# Swapping side chains on a minibinder for an RNA polymerase sigma subunit

The target was RNA polymerase subunit sigma from a Flavobacteriaceae bacterium: MSSLNYKELHINNLILACKRKDQNAQMELYQRYYQPLYHAAYAILKNRDDAQDAMQEGMITAFEKLDQFQGEGNFGGWLRKIVVRKSIRYYHYNKRNIGDSSLENNTELSENPDTEDTEFPNFSSEQLDRALGKLTHRYSLILKMYYLEGYTHEEISELLHWSYSNCRTTLSRAKTQLKKHLHEGTKD

The starting design was a 68-residue minibinder: MSEREREIEELADELVRELRERFNLSEEFAERIRRLVVAYFAFGVPAGDPPEAYRRIKERFIEFLEDD

The two are predicted to dock like this:
Amino acid sequence: MSSLNYKELHINNLILACKRKDQNAQMELYQRYYQPLYHAAYAILKNRDDAQDAMQEGMITAFEKLDQFQGEGNFGGWLRKIVVRKSIRYYHYNKRNIGDSSLENNTELSENPDTEDTEFPNFSSEQLDRALGKLTHRYSLILKMYYLEGYTHEEISELLHWSYSNCRTTLSRAKTQLKKHLHEGTKD
Amino acid sequence: MSEREREIEELADELVRELRERFNLSEEFAERIRRLVVAYFAFGVPAGDPPEAYRRIKERFIEFLEDD
């Protein structure tokens, strides 16, 4: 049995090895997921450094809580929910230290050596962002949380500090606007 | 195209065919929905997460289309 090549392990076996604190398994799990998780964070935060921080904090949290994943359902979805929650936390507080008058100066942060500016296959992310980019960020966020990330109305209300009624109303309006933009795009 | 990308495209085609018939979508609107489905699979669903992700995505898109 060839168990030495972590890149060939089925995800279920890779998770079991990660639960046993196998550092090579943890690195492989990180390598399989860091790109889509970064894109999920970036879709919320629109800032490269914040998205990388949220993704990395989410991965650390996921390894700490890995025993809580009971094998039910989608591991990628479980992991993504952790990263998305970190990203919403960053977004909601606006990173006040960064959001001051220096936003448009956009300091040219050097590439993080861990995460060379890799050629992400981000074509699908672009299509999603384009469709949602015609909406206010508030509308696109709630649509992503409900339809793409699977949060309930109650969870969204808690995370965004909205009333349940405001959550339902905002989601309904966001959906209507997205459908309108999708229909109008037939004229390209 | 990788085998994963091919599987995503096939799942998207199947889902959109069902949605188009159920909701009588125009071909152009159905194609835009298809692109959102593909993006959701590629954007948020890593390799190794097949049929459960499909079922969840289908339910959400049905819900999205029903509430007008």
């Amino acid at each position: 049995m060839s168990s030495l090549n972590y890149k060939e392990l089925h995800i279920n076996n890779l998770i079991l090895a990660c639960k046993r604190k196998d550092q090579n398994a943890q690195m492989e799990l990180y390598q399989r997921y860091y790109q889509p998780l970064y894109h999920a964070a970036y879709a919320i935060l629109k800032n490269r450094d914040d998205a990388q921080d949220a993704m990395q904090e989410g991965m650390i949290t996921a390894f700490e809580k890995l025993d809580q994943f009971q094998g039910e359902g989608n591991f990628g979805g479980w992991l993504r929910k952790i990263v998305v929650r970190k990203s919403i936390r960053y977004y909601h507080y606006n990173k006040r230290n960064i959001g001051d008058s220096s936003l448009e100066n956009n300091t040219e942060l050097s590439e993080n050596p861990d995460t060379e500016d890799t050629e992400f296959p981000n074509f699908s992310s672009e299509q999603l962002d384009r469709a949602l980019g015609k909406l206010t960020h508030r509308y696109s966020l709630i649509l992503k949380m409900y339809y793409l990330e699977g949060y309930t109305h109650e969870e969204i209300s808690e995370l965004l500090h909205w009333s349940y009624s405001n959550c339902r109303t905002t989601l309904s309006r966001a959906k209507t606007q997205l459908k309108k933009h999708l229909h109008e795009g037939t004229k390209d | 195209m990788s085998e994963r990308e091919r599987e995503i495209e096939e799942l998207a085609d199947e889902l959109v065919r069902e949605l188009r018939e159920r909701f009588n979508l125009s071909e152009e609107f159905a194609e835009r929905i298809r692109r959102l489905v593909v993006a959701y699979f590629a954007f948020g669903v890593p390799a190794g997460d097949p049929p459960e992700a499909y079922r969840r995505i289908k339910e959400r898109f049905i819900e999205f289309l029903e509430d007008d």

The site on the target was mostly helical. It included Y33, P36, L37, G76 and R80, the stretches from S124 to L132 and from Y146 to G150, and the region from K175 to G185 near the C terminus.

Every structure and outcome here is a computed prediction, untested by experiment. The starting design could not be placed on the target with confidence.

## Round 1: F43Y

With F43Y, binding was expected to decrease relative to the starting design. The swap added a hydroxyl to an aromatic ring in the binder's second helix. Neither version had a reliable pose, so contacts could not explain the drop.

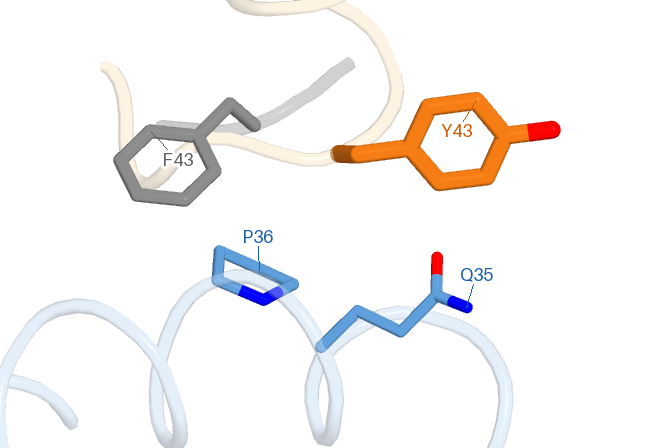
F43Y near target Q35 and P36, with the old binder laid onto the new pose, the old side chain in gray, the new one in orange and target residues in blue. Each close-up shows one of several predicted models, with close polar atoms joined by dashes; the discussion ignores those that don't recur across predictions.

## Round 2: E28F+R32K+L65A

Relative to the start, E28F+R32K+L65A made a poorer predicted binder. It replaced an acid with a ring and exchanged one positive side chain for another in helix 2, while trimming a leucine in helix 3. The placement remained uncertain, and no single swap could be blamed.

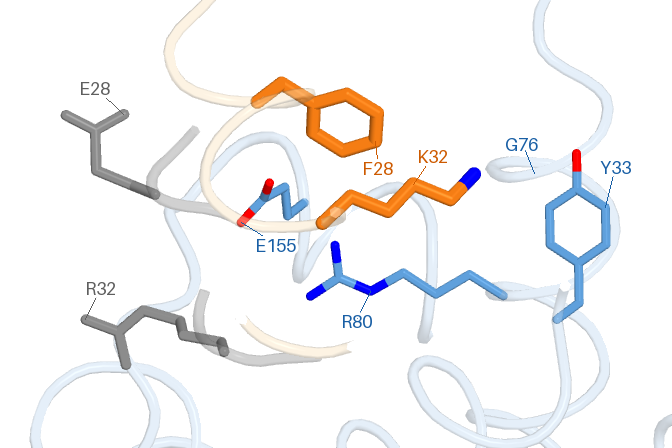
R32K and E28F near target Y33, G76, R80 and E155, with the old binder laid onto the new pose.

## Round 3: P46L

In a word, the prediction for P46L was worse than for the start. Leucine gave a binder loop more backbone freedom than proline allowed, but without a trustworthy complex the cause stayed unclear.

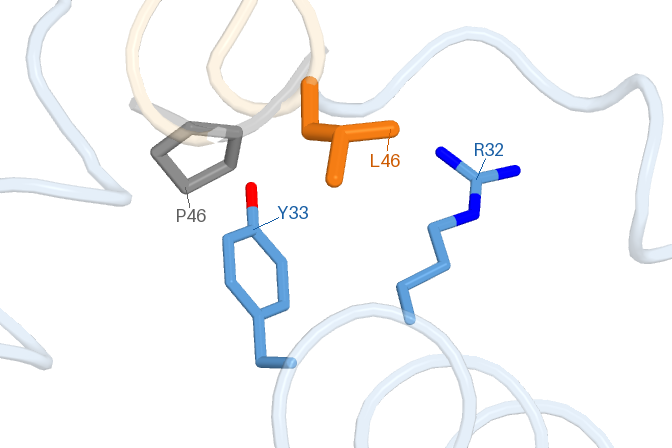
P46L near target R32 and Y33, with the old binder overlaid on the new pose.

## Round 4: L65V

Once L65V was made, binding was expected to weaken. Valine is shorter than leucine and less suited to helices, which may have mattered in binder helix 3. There was again no dependable interface to inspect, and the starting design stayed in place.

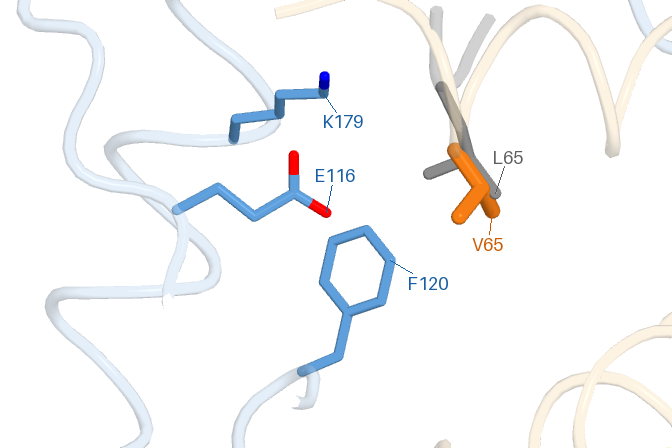
L65V with target E116, F120 and K179.

## Round 5: Y40F

Compared with the start, Y40F made a far better predicted binder. Removing one hydroxyl from helix 2 gave the design a confident placement, with binder F40 nestled against target L128, Y147 and L148.

That patch is largely hydrophobic. A plausible reading is that it welcomed a ring but offered little to repay the cost of burying a hydroxyl. Y40F was carried forward.

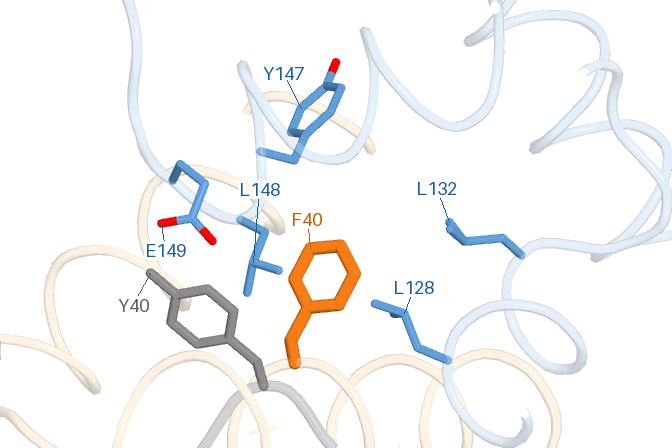
Y40F with target L128, L132, Y147, L148 and E149.

## Round 6: A47F

The predicted verdict on A47F was better. In the binder's loop, A47 had touched target Y33 and G76 and shared a backbone hydrogen bond with G76. F47 lacked that bond but kept both neighbors and also reached target P36, L37 and R80.

Elsewhere, binder E5 met target N122, and binder R56 lost a hydrogen bond to the backbone of target L148. The ring's broader packing probably outweighed the lost bonds. Y40F+A47F became the best design so far.

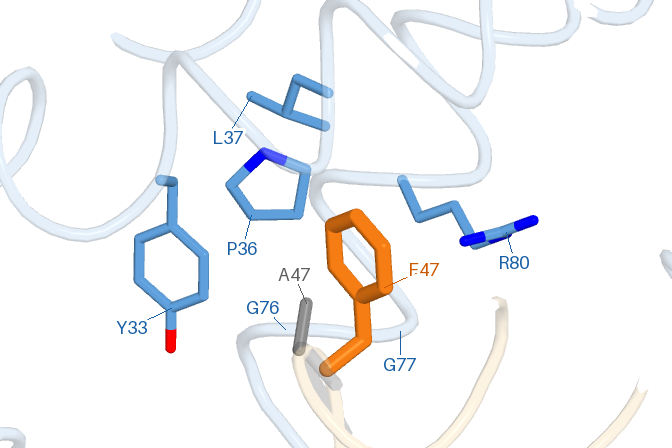
A47F with target Y33, P36, L37, G76 and R80.

## Round 7: I33L

With I33L, binding was expected to stay about level with the best design so far. Both side chains only grazed target L182 from binder helix 2, so moving a branch apparently mattered little. The binder kept I33.

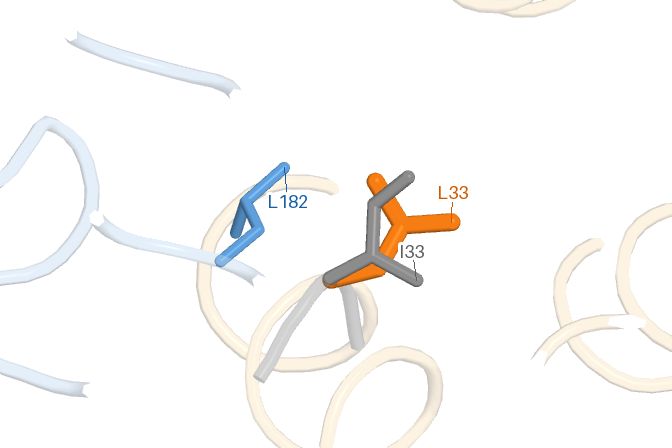
I33L beside target L182.

## Round 8: R32E

Relative to the best design so far, R32E made a far poorer predicted binder. From helix 2, binder R32 had hydrogen-bonded to the backbone of target L182 and H183. Glutamate still rested against target L182 and G185 but made neither bond.

Arginine can donate hydrogen bonds to the carbonyls exposed at the end of a helix, whereas glutamate's negative charge is unwelcome there. That likely explained the loss. Binder D68 gained a salt bridge to target K179 and binder E5 left target N122. The swap was dropped.

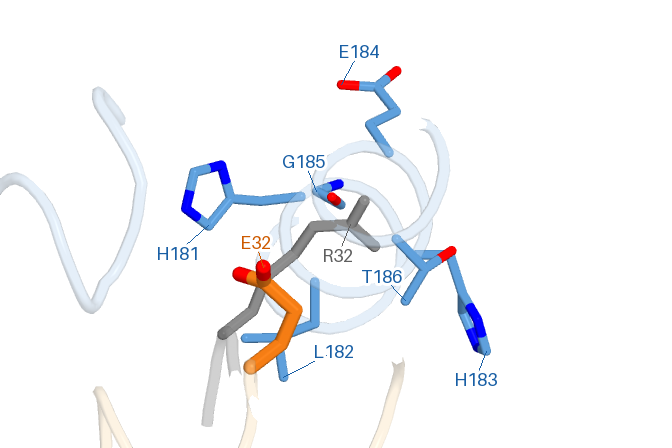
R32E with target residues H181 through T186.

## Round 9: F29A+R32M+I33V

Summed up briefly, the prediction for F29A+R32M+I33V was far worse. In helix 2, binder F29 had lain against target L182 and H183, binder R32 had bonded to their backbone, and binder I33 had brushed target L182.

The variant could no longer be placed reliably and was discarded. Shrinking two side chains and removing the hydrogen bond donor probably loosened this end of the interface, though their shares could not be separated.

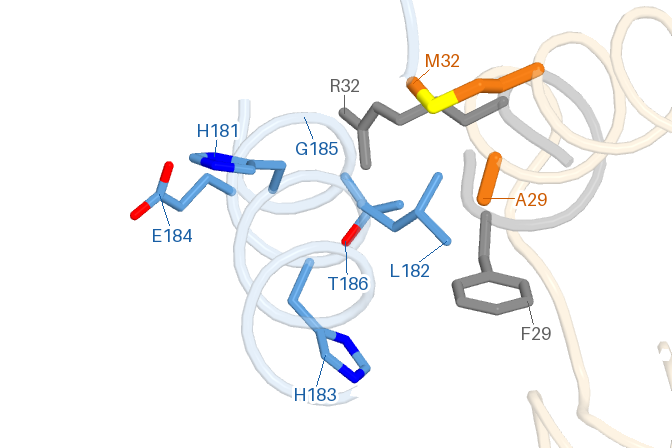
R32M and F29A with target residues H181 through T186.

## Round 10: R60M

Once R60M was introduced, binding was expected to fall sharply. In binder helix 3, methionine kept arginine's contact with target Y147 and added target L178.

The surroundings shifted too. Binder F40 lost target Y147, binder E63 traded a hydrogen bond with target Y146 for a salt bridge with target K175, and binder E5 left target N122. Binder R56 picked up target Y146 and G150. Methionine may have gained its packing at the expense of binder F40, and it was not kept.

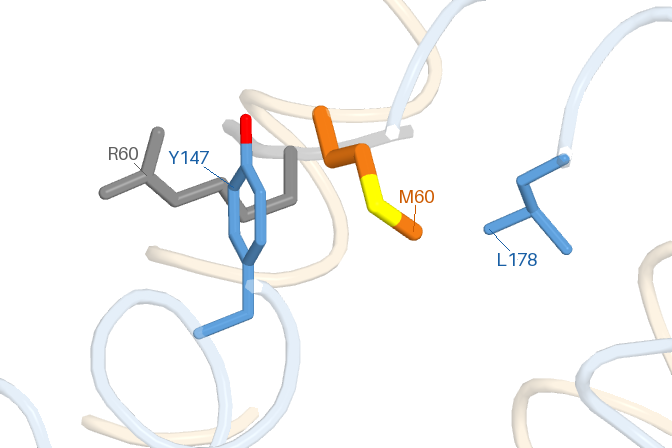
R60M near target Y147 and L178, with the old binder laid onto the new pose.

## Round 11: F40M

Against the best design so far, F40M gave a much weaker predicted binder. Binder F40 had pressed against target Y147 and L148, and with methionine the whole placement became uncertain. Being hydrophobic was apparently not enough, and the flat, rigid ring seemed to matter. Phenylalanine stayed.

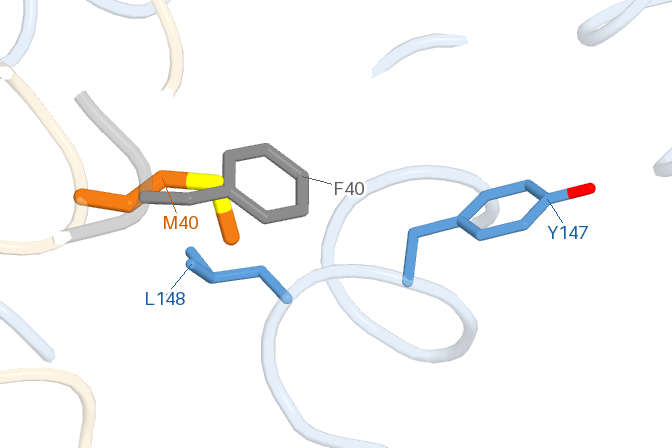
F40M near target Y147 and L148, with the variant laid onto the earlier design's pose.

## Round 12: E31R+G44L+R60S

In one word, the prediction for E31R+G44L+R60S was better. Binder position 31 made no lasting target contact either way. Further along helix 2, binder L44 reached target R80 and L148, where glycine had made no steady contact. Binder S60 still touched target Y147 and added a hydrogen bond to its backbone.

Binder R56 regained its bond to target L148, binder F43 met target S125, and binder D68 formed a salt bridge with target K179. Contacts with target N122 and F123 disappeared. Leucine may have filled a gap while the small serine allowed a closer fit, but neither was tested alone. All three swaps joined the best design so far.

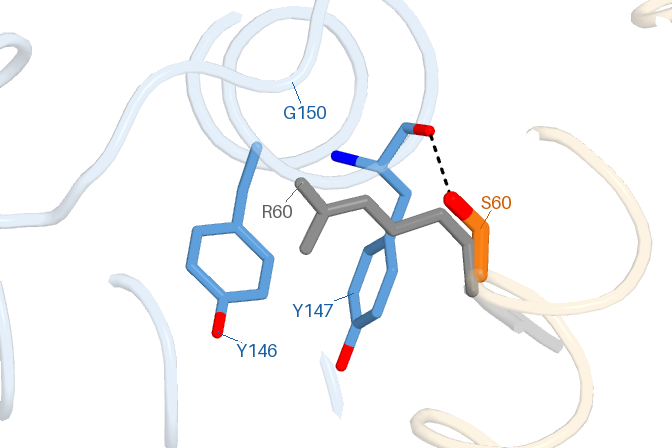
R60S with target Y146, Y147 and G150.

## Round 13: F40W+F47A+F61M

With F40W+F47A+F61M, binding was expected to drop steeply. Binder W40 kept the same target partners as phenylalanine, and position 61 in helix 3 had no steady ones before or after. Binder A47 held only target Y33, giving up P36, L37, G76 and R80.

The lost loop packing was a natural suspect given round 6, although tryptophan's bulk or a change within the binder's fold could have contributed. The set was rejected.

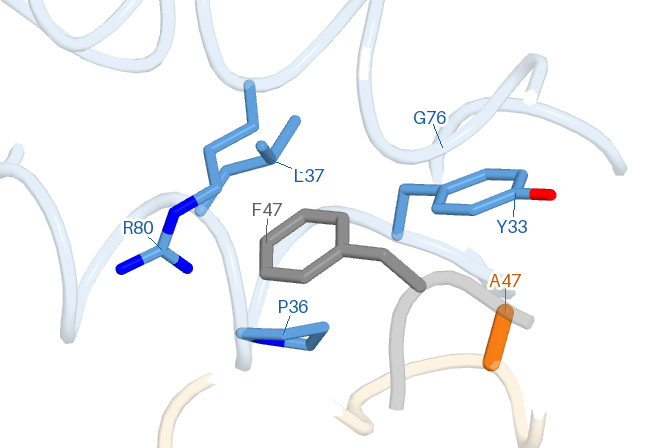
F47A with target Y33, P36, L37, G76 and R80.

## Round 14: R35A

Relative to the best design so far, R35A made a roughly equivalent predicted binder. Arginine and alanine each just skimmed target A131 from binder helix 2, suggesting that the long, charged side chain added little. The binder retained R35.

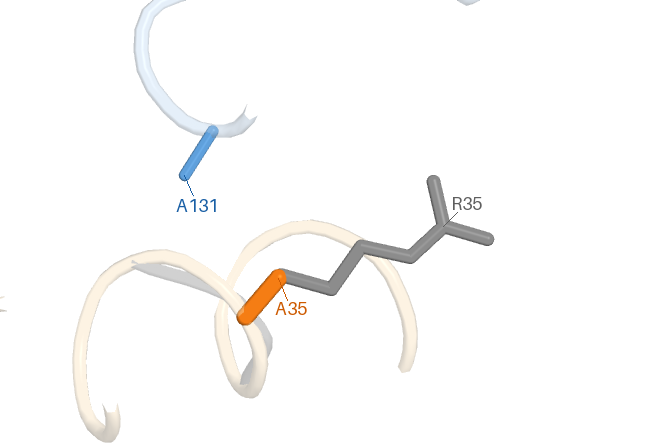
R35A beside target A131.

## Round 15: F40Y+R56E+D67E

The one-word prediction for F40Y+R56E+D67E was worse. Binder Y40 still sat against target L128, Y147 and L148, but brought back the hydroxyl. In helix 3, binder E56 lost arginine's hydrogen bond to the backbone of target L148.

In the binder's tail, position 67 moved its salt bridge from target K175 to K179, and binder D68 lost its own. Binder E63 gained packing with target Y147, and binder E66 a backbone hydrogen bond to target K175. The hydroxyl and the lost polar contacts were all plausible costs, and none of these swaps was kept.

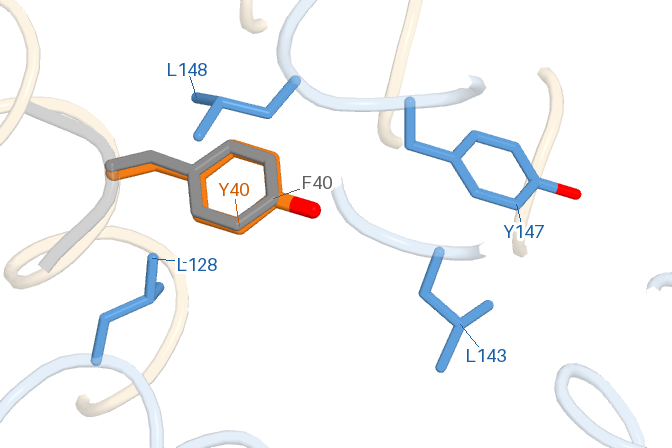
F40Y with target L128, L143, Y147 and L148.

## The final design: E31R+Y40F+G44L+A47F+R60S

The best design overall came from round 12: MSEREREIEELADELVRELRERFNLSEEFARRIRRLVVAFFAFLVPFGDPPEAYRRIKESFIEFLEDD

It had a confidently modelled interface and was predicted to bind far better than the start.

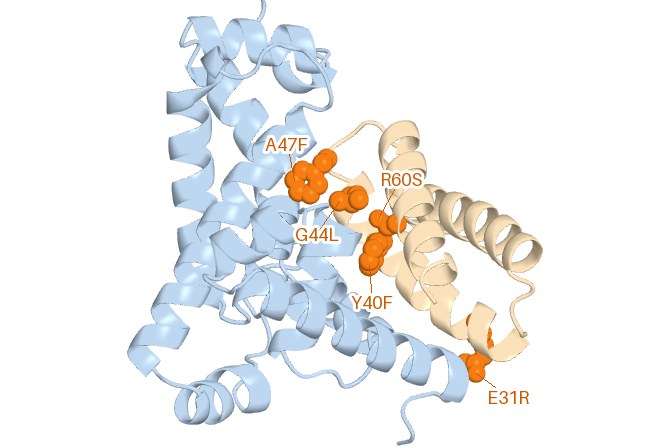
The final complex, with the target in pale blue, the binder in pale orange and the side chains that differ from the start as orange spheres.

## What this target wants from a binder

The predictions favored phenylalanine at two binder positions: 40, against target L128, Y147 and L148, and 47, against target Y33, P36, L37, G76 and R80. They also favored arginine at binder position 32, bonding to the backbone of target L182 and H183. Single swaps supported all three.

Binder F29, L36, F43, L44 and F64 extended the modelled hydrophobic face. Binder R56 and S60 bonded to the target backbone, and binder D67 and D68 paired with target K175 and K179. These roles rested on contacts or combined swaps, so they were less certain. Binder positions 33 and 35 tolerated leucine and alanine, respectively.

On the binder, the predictions argued against tyrosine or methionine at 40, glutamate at 32, alanine at 47 and methionine at 60.